# Mutations in a nanobody designed against dihydroneopterin aldolase

Target, dihydroneopterin aldolase from Rhodospirillales: MRIMDQKIILQRMVVDCQIGIHPHEKAGPQAITVDVTLGLSASLAAQNDDILTTVDYDQVWNGVHELVKARPYNLQETLCAAIAELCLALDNVDQVWVRTGKPDIYPDCESISYQLHALADAAAGS

Starting binder, a nanobody (VHH): QVQLVETGGGLVQPGGSLRLSCTASGFTNDKNVLTWYRQAPGKQRELVAVIFVLLGFTNYTDSVRGRFTISRDNTKNMVYLQMNSLKPEDTAVYYCNVNFSNSWGQGTQVTVSS

The site is a mostly helical surface where the target's nonpolar Leu67, Ala82, Leu86 and Ala89 lie among polar residues such as Gln59, Glu66 and Glu85. Residues are numbered sequentially along each chain, without an antibody numbering scheme.

All three binding loops of the starting nanobody reach this surface. In CDR1, Thr28 and Asn29 form hydrogen bonds with the target stretch from Leu88 to Asp91. In CDR2, Phe52, Leu54, Leu55 and Asn59 meet target Leu67, Glu85, Ala82 and Ala70, respectively. In CDR3, Asn99 engages target Ala89, and Phe100 lies against target Gly63 and Leu86. Framework Leu47 touches target Glu66.

The structures and binding effects described here, however plausible, are computed predictions and have not been measured. Each variant is made from and compared with the baseline, the best design up to that point.

## Asn29Asp

The binder receives Asn29Asp in CDR1, and the predicted outcome for binding is essentially no change. Asn29 hydrogen-bonds to the backbone of target Leu88, Ala89 and Leu90, whereas aspartate, whose side chain cannot donate such bonds, finds no lasting partner. Binder Leu47 and Asn99 also lose their packing against target Glu66 and Ala89. These contacts appear to contribute little, and the starting design remains the baseline.

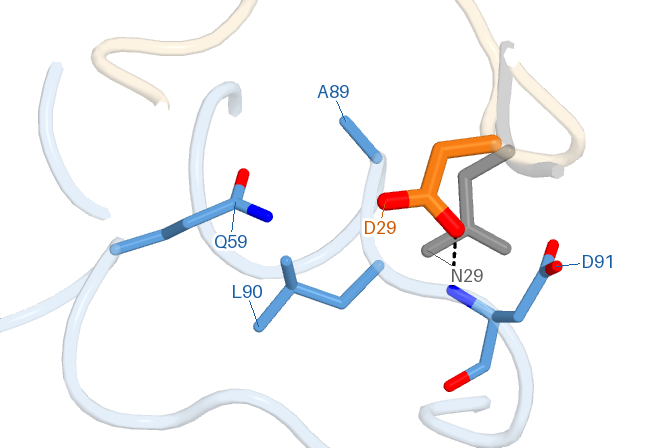
Asn29Asp near target Gln59, Ala89, Leu90 and Asp91, with the old binder overlaid on the new pose, the old side chain gray, the new one orange and target residues blue. Dashes in these pictures mark polar contacts in a single prediction; the discussion ignores those that don't recur across predictions.

## Leu55Phe and Ser101Asp

Compared with the baseline, Leu55Phe in CDR2 and Ser101Asp in CDR3 produce looser predicted binding. Leu55 rests against target Ala82 and Ser101 grazes target Gln59, but the variant cannot be placed reliably on the target. Either the bulkier ring or the new charge could be responsible, and neither is kept.

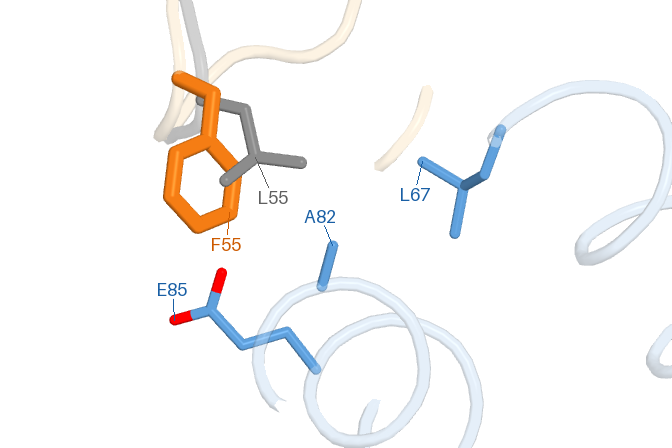
Leu55Phe near target Leu67, Ala82 and Glu85, with the variant overlaid on the earlier pose.

## Phe52Asn

With Phe52Asn in CDR2, the binder is expected to bind less avidly. The phenylalanine ring lies against target Leu67, and with asparagine the binder has no dependable position. A small polar amide is probably a poor partner for this hydrophobic patch. The baseline stands.

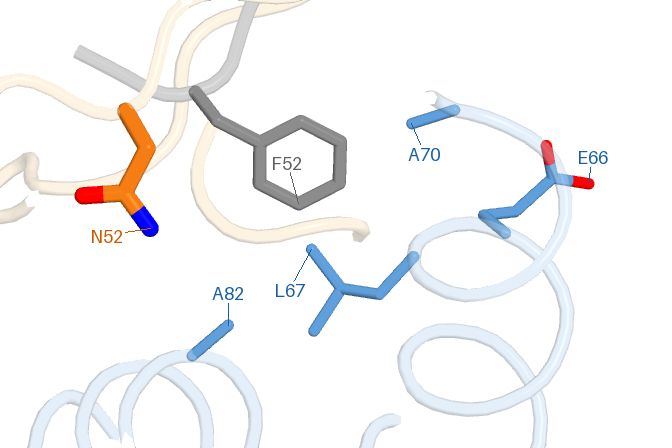
Phe52Asn with target Glu66, Leu67, Ala70 and Ala82.

## Ser101Thr

For predicted binding, Ser101Thr in CDR3 is harmful. Serine only brushes target Gln59, yet adding a methyl group leaves the binding arrangement uncertain. So marginal a contact does not explain the loss, although a β-branched side chain might disturb the loop's shape. Serine stays.

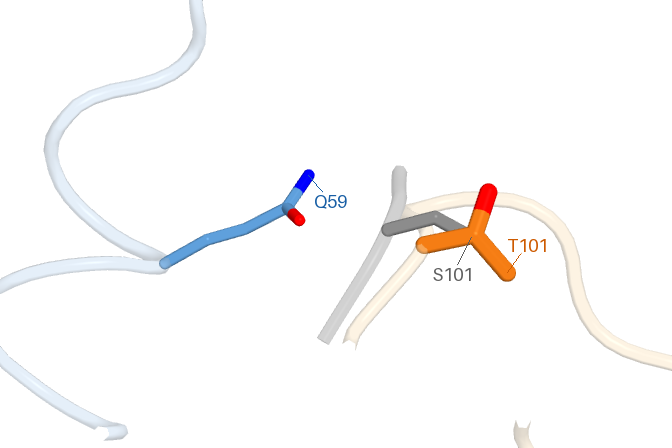
Ser101Thr with target Gln59.

## Val53Lys

The binder receives Val53Lys in CDR2, and the predicted outcome is an improvement. Valine makes no lasting target contact, whereas Lys53 hydrogen-bonds through its backbone to target Glu85. Elsewhere, binder Lys31 meets target Ala89, binder Val33 meets target Leu86, and the backbone of binder Phe100 bonds to target Asn62. Binder Asn99 loses its packing against Ala89.

Lysine's positive charge may suit the acidic Glu85, but no salt bridge is seen, and the scattered gains suggest that the whole binder settles differently. This variant becomes the baseline.

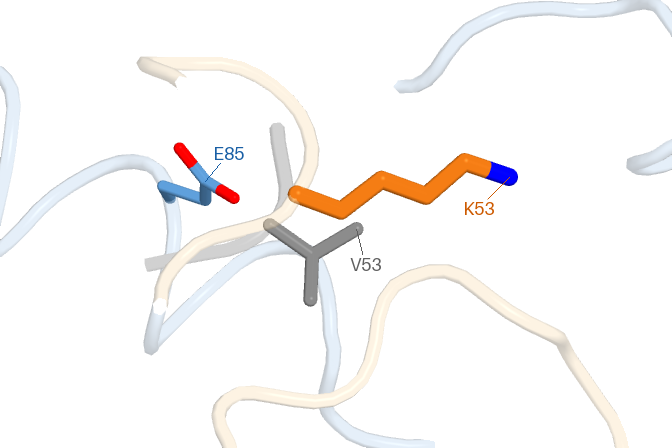
Val53Lys near target Glu85, with the old binder overlaid on the new pose.

## Asp30Glu

Against the new baseline, Asp30Glu in CDR1 produces looser modelled binding. Aspartate touches target Gly125, near the end of the chain, and the longer glutamate does not hold this contact. Binder Asn29 also loses a hydrogen bond to target Asp91, while binder Phe57 reaches target Ala82. Since the charge is unchanged, loop geometry is the likelier cause. The mutation is dropped.

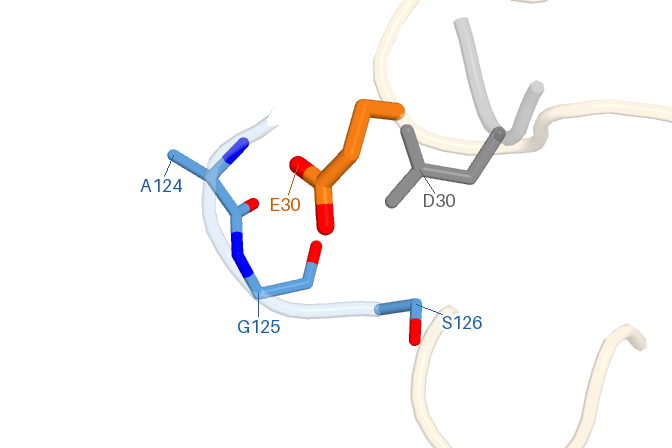
Asp30Glu with target Ala124, Gly125 and Ser126.

## Asp30Asn and Asn99Ser

With Asp30Asn in CDR1 and Asn99Ser in CDR3, the binder is predicted to bind less avidly. Residue 30 again leaves target Gly125. Ser99 preserves a backbone hydrogen bond to target Gln59, but the shorter side chain lacks asparagine's contact with target Leu90. Binder Asn29 and Lys31 also lose contacts with target Ala89. The cost cannot be assigned to either mutation, and both are discarded.

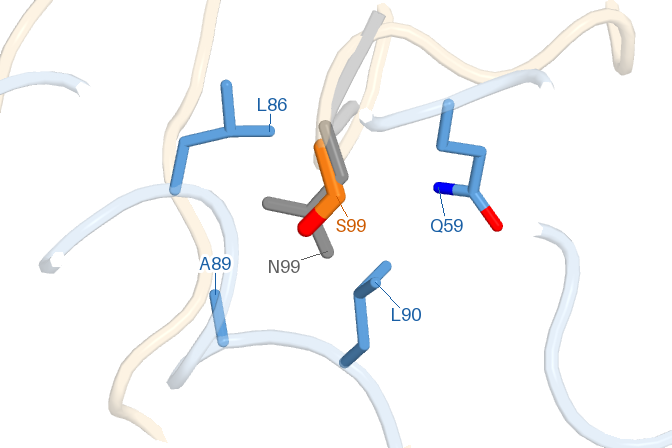
Asn99Ser with target Gln59, Leu86, Ala89 and Leu90.

## Lys53Thr and Asn102Asp

For computed binding, Lys53Thr in CDR2 with Asn102Asp in CDR3 is very harmful. In the baseline, the Lys53 backbone bonds to target Glu85 and Asn102 bonds to target Asn62, whereas the variant has no well-defined placement. Threonine may undo lysine's benefit, and aspartate may be repelled by target Asp56 and Asp58. Neither is carried forward.

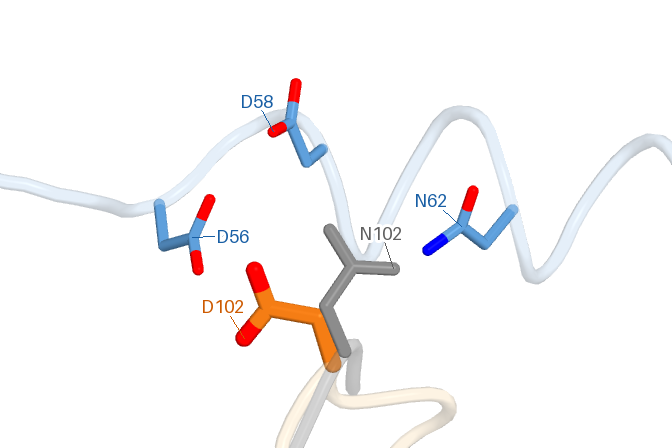
Asn102Asp near target Asp56, Asp58 and Asn62, with the variant overlaid on the earlier pose.

## Leu55Pro and Ser101Ile

The binder receives Leu55Pro in CDR2 and Ser101Ile in CDR3, and the predicted outcome is a steep decline. Leu55 covers target Ala81 and Ala82 and bonds through its backbone to Glu85, while Ser101 contacts target Gln59. The variant cannot be positioned with confidence. Proline lacks the backbone NH needed for such a bond, and isoleucine is β-branched like the earlier threonine at 101, so either could be at fault. The baseline is unchanged.

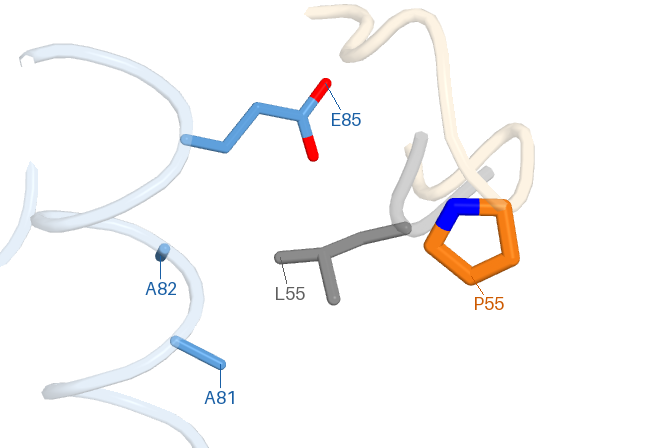
Leu55Pro near target Ala81, Ala82 and Glu85, with the variant overlaid on the earlier pose.

## Phe52Met and Leu54Val

Compared with the baseline, Phe52Met and Leu54Val in CDR2 produce tighter predicted binding. Both positions keep their partners: Met52 lies against target Leu67, Ala82 and Glu85, and Val54 retains its packing and backbone hydrogen bond with Glu85. Binder Phe57 now touches target Arg71 and binder Asn102 bonds to target Asp58, while binder Thr28 and Asn29 give up hydrogen bonds at target Ala89 and Asp91.

Flexible methionine and compact valine may fit the helices better while keeping the loop hydrophobic, although their separate effects are unknown. Both enter the baseline.

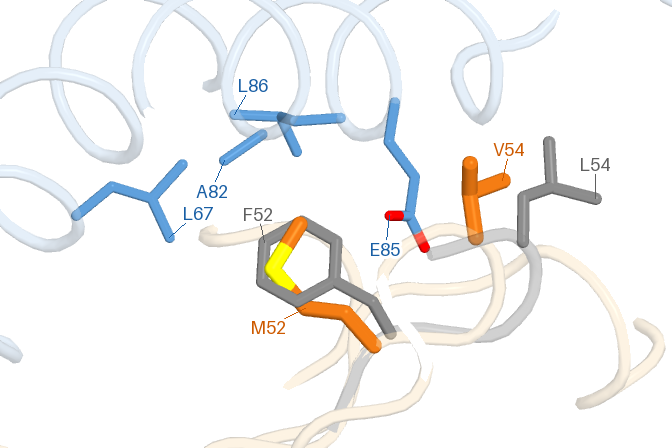
Phe52Met and Leu54Val with target Leu67, Ala82, Glu85 and Leu86.

## Asp30Ser and Thr58Ser

With Asp30Ser in CDR1 and Thr58Ser in CDR2, the binder is expected to bind more avidly. Neither position holds a target contact before or after, so unlike the earlier mutations at 30, this one has no contact with target Gly125 to lose. Binder Val54 gains packing against target Ala81 and Ala82, and binder Phe57 leaves target Arg71. The benefit is presumably indirect, and the pair is carried forward.

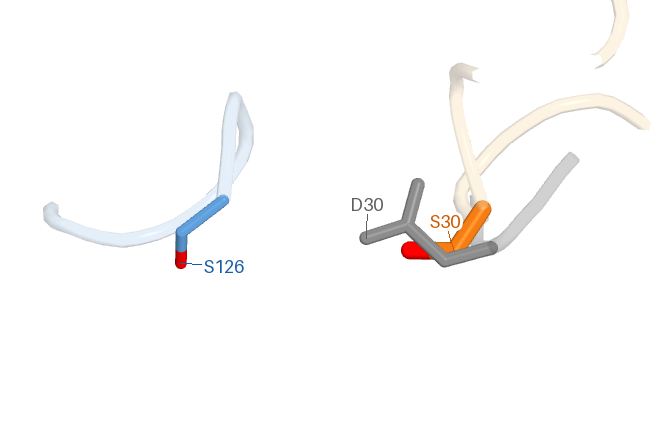
Asp30Ser with target Ser126.

## Phe57Leu and Phe100Leu

For predicted binding, Phe57Leu in CDR2 with Phe100Leu in CDR3 is strongly detrimental. Residue 57 has no stable target contact in either form. Leu100 still meets target Gly63, Glu66, Leu67 and Leu86, but lacks phenylalanine's packing and backbone hydrogen bond with Asn62.

The binder shifts, with its Val54 leaving target Ala81 and Ala82 and its Asn99 leaving target Leu90. New contacts from binder Val33 and Leu55 around target Glu85 and Ala81 do not compensate. Loss of the ring at 100 is the likelier cause, though it is not tested alone. Both phenylalanines stay.

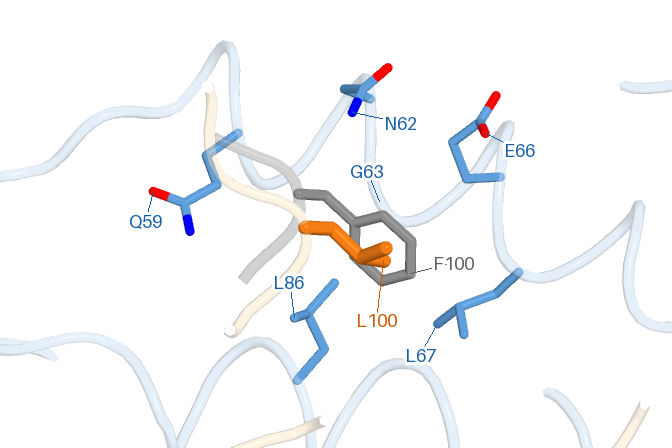
Phe100Leu with target Gln59, Asn62, Gly63, Glu66, Leu67 and Leu86.

## Leu34Met

The binder receives Leu34Met in CDR1, and the computed outcome is a large decline. Neither side chain engages the target. Binder Thr28 and Asn29 regain hydrogen bonds to the target's Leu88 to Asp91 stretch, but binder Val54 loses target Ala81 and Ala82. This position usually faces a nanobody's core, so methionine may alter how the loops are supported. Leucine is retained.

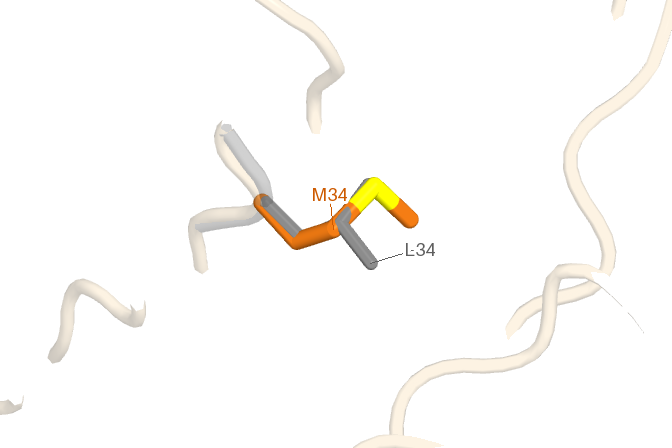
Leu34Met, with no target residue close enough to be drawn.

## Thr28Ser and Asn29Val

Relative to the baseline, Thr28Ser and Asn29Val in CDR1 produce tighter modelled binding. Thr28 has no steady partner and Asn29 only skims target Ala89, and neither replacement holds a target contact. In CDR3, Asn99 gains packing against target Leu86, while Ser101 loses its packing against target Gln59. These small changes do not clearly explain the gain. The variant becomes the baseline.

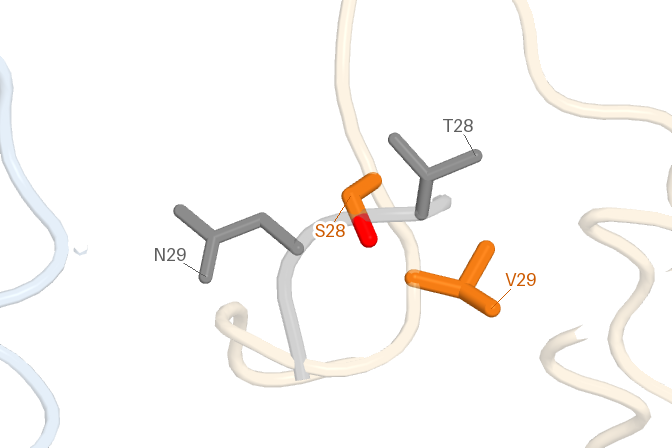
Thr28Ser and Asn29Val, with the old binder overlaid on the new pose and no target residue close enough to be drawn.

## Met52Val and Lys53Tyr

With Met52Val and Lys53Tyr in CDR2, the binder is predicted to bind far less avidly. Val52 still touches target Ala82 and Glu85, and Tyr53 keeps the backbone bond to Glu85 but not lysine's packing against it. Binder Val54 again loses target Ala81 and Ala82. Binder Leu47 moves from target Glu66 to Lys69, binder Tyr37 bonds to Glu66, and binder Val33 meets Glu85. The shorter side chain at 52 or the lost charge at 53 may unseat CDR2. Neither mutation is kept.

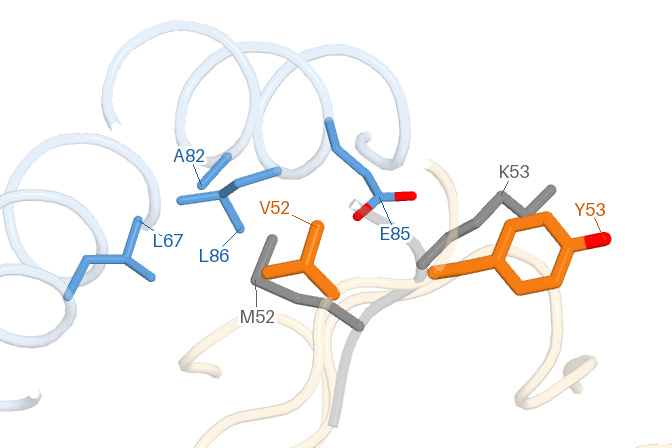
Met52Val and Lys53Tyr with target Leu67, Ala82, Glu85 and Leu86.

## Phe57Gln and Phe100Tyr

For predicted binding, Phe57Gln in CDR2 with Phe100Tyr in CDR3 is very harmful. Phe57 has no lasting target contact, whereas Phe100 sits among target Asn62, Gly63, Glu66, Leu67 and Leu86. The variant yields no trustworthy complex. Burying tyrosine's hydroxyl in this largely nonpolar space could be costly, but a contribution from Gln57 cannot be excluded. The baseline stands.

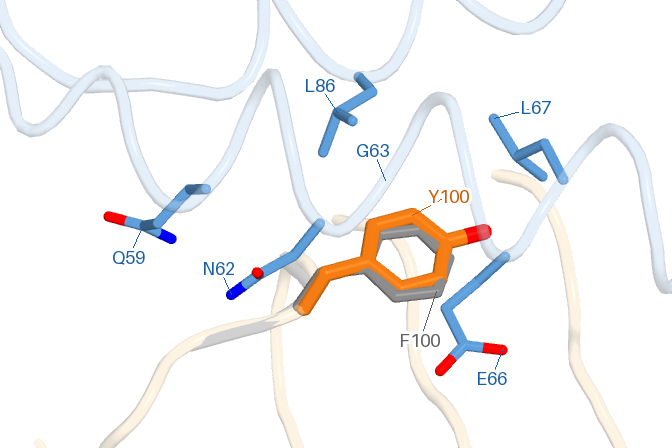
Phe100Tyr near target Gln59, Asn62, Gly63, Glu66, Leu67 and Leu86, with the variant overlaid on the earlier pose.

## The final design and what the target favors

The best design combines Thr28Ser, Asn29Val, Asp30Ser, Phe52Met, Val53Lys, Leu54Val and Thr58Ser. Its predicted binding is far better than that of the starting design, and its interface is modelled with confidence.

Final binder: QVQLVETGGGLVQPGGSLRLSCTASGFSVSKNVLTWYRQAPGKQRELVAVIMKVLGFSNYTDSVRGRFTISRDNTKNMVYLQMNSLKPEDTAVYYCNVNFSNSWGQGTQVTVSS

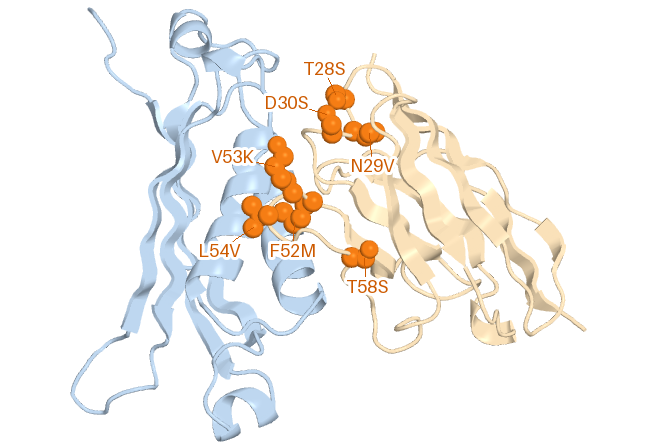
The whole final complex, with the target pale blue, the binder pale orange and side chains that differ from the start shown as orange spheres.

The predictions favor an interface carried by CDR2 and CDR3. In CDR2, they prefer a sizeable hydrophobic residue such as methionine at 52, lysine at 53, and aliphatic side chains at 54 and 55 over the target's Ala81 and Ala82 patch. The backbone at 53 and 54 bonds to target Glu85. Several of the poorest variants lose Val54's contact with these alanines, which suggests that it marks a well-seated loop.

In CDR3, the predictions favor phenylalanine at 100, lodged among target Gly63, Leu67 and Leu86. Around it they favor Asn99 against target Leu86 and Leu90, a small serine at 101, and neutral Asn102 bonding to target Asn62. Binder Val33 adds support at target Leu86, as do framework Tyr37 and Leu47 at target Glu66, while hydrogen bonds from binder positions 28 and 29 appear dispensable.

Single mutations argue against glutamate at binder position 30, methionine at 34, asparagine at 52 and threonine at 101. Paired mutations argue, less conclusively, against replacing Lys53 or Phe100, shortening Asn99, placing proline or phenylalanine at 55, and adding negative charge to CDR3 near the target's aspartates.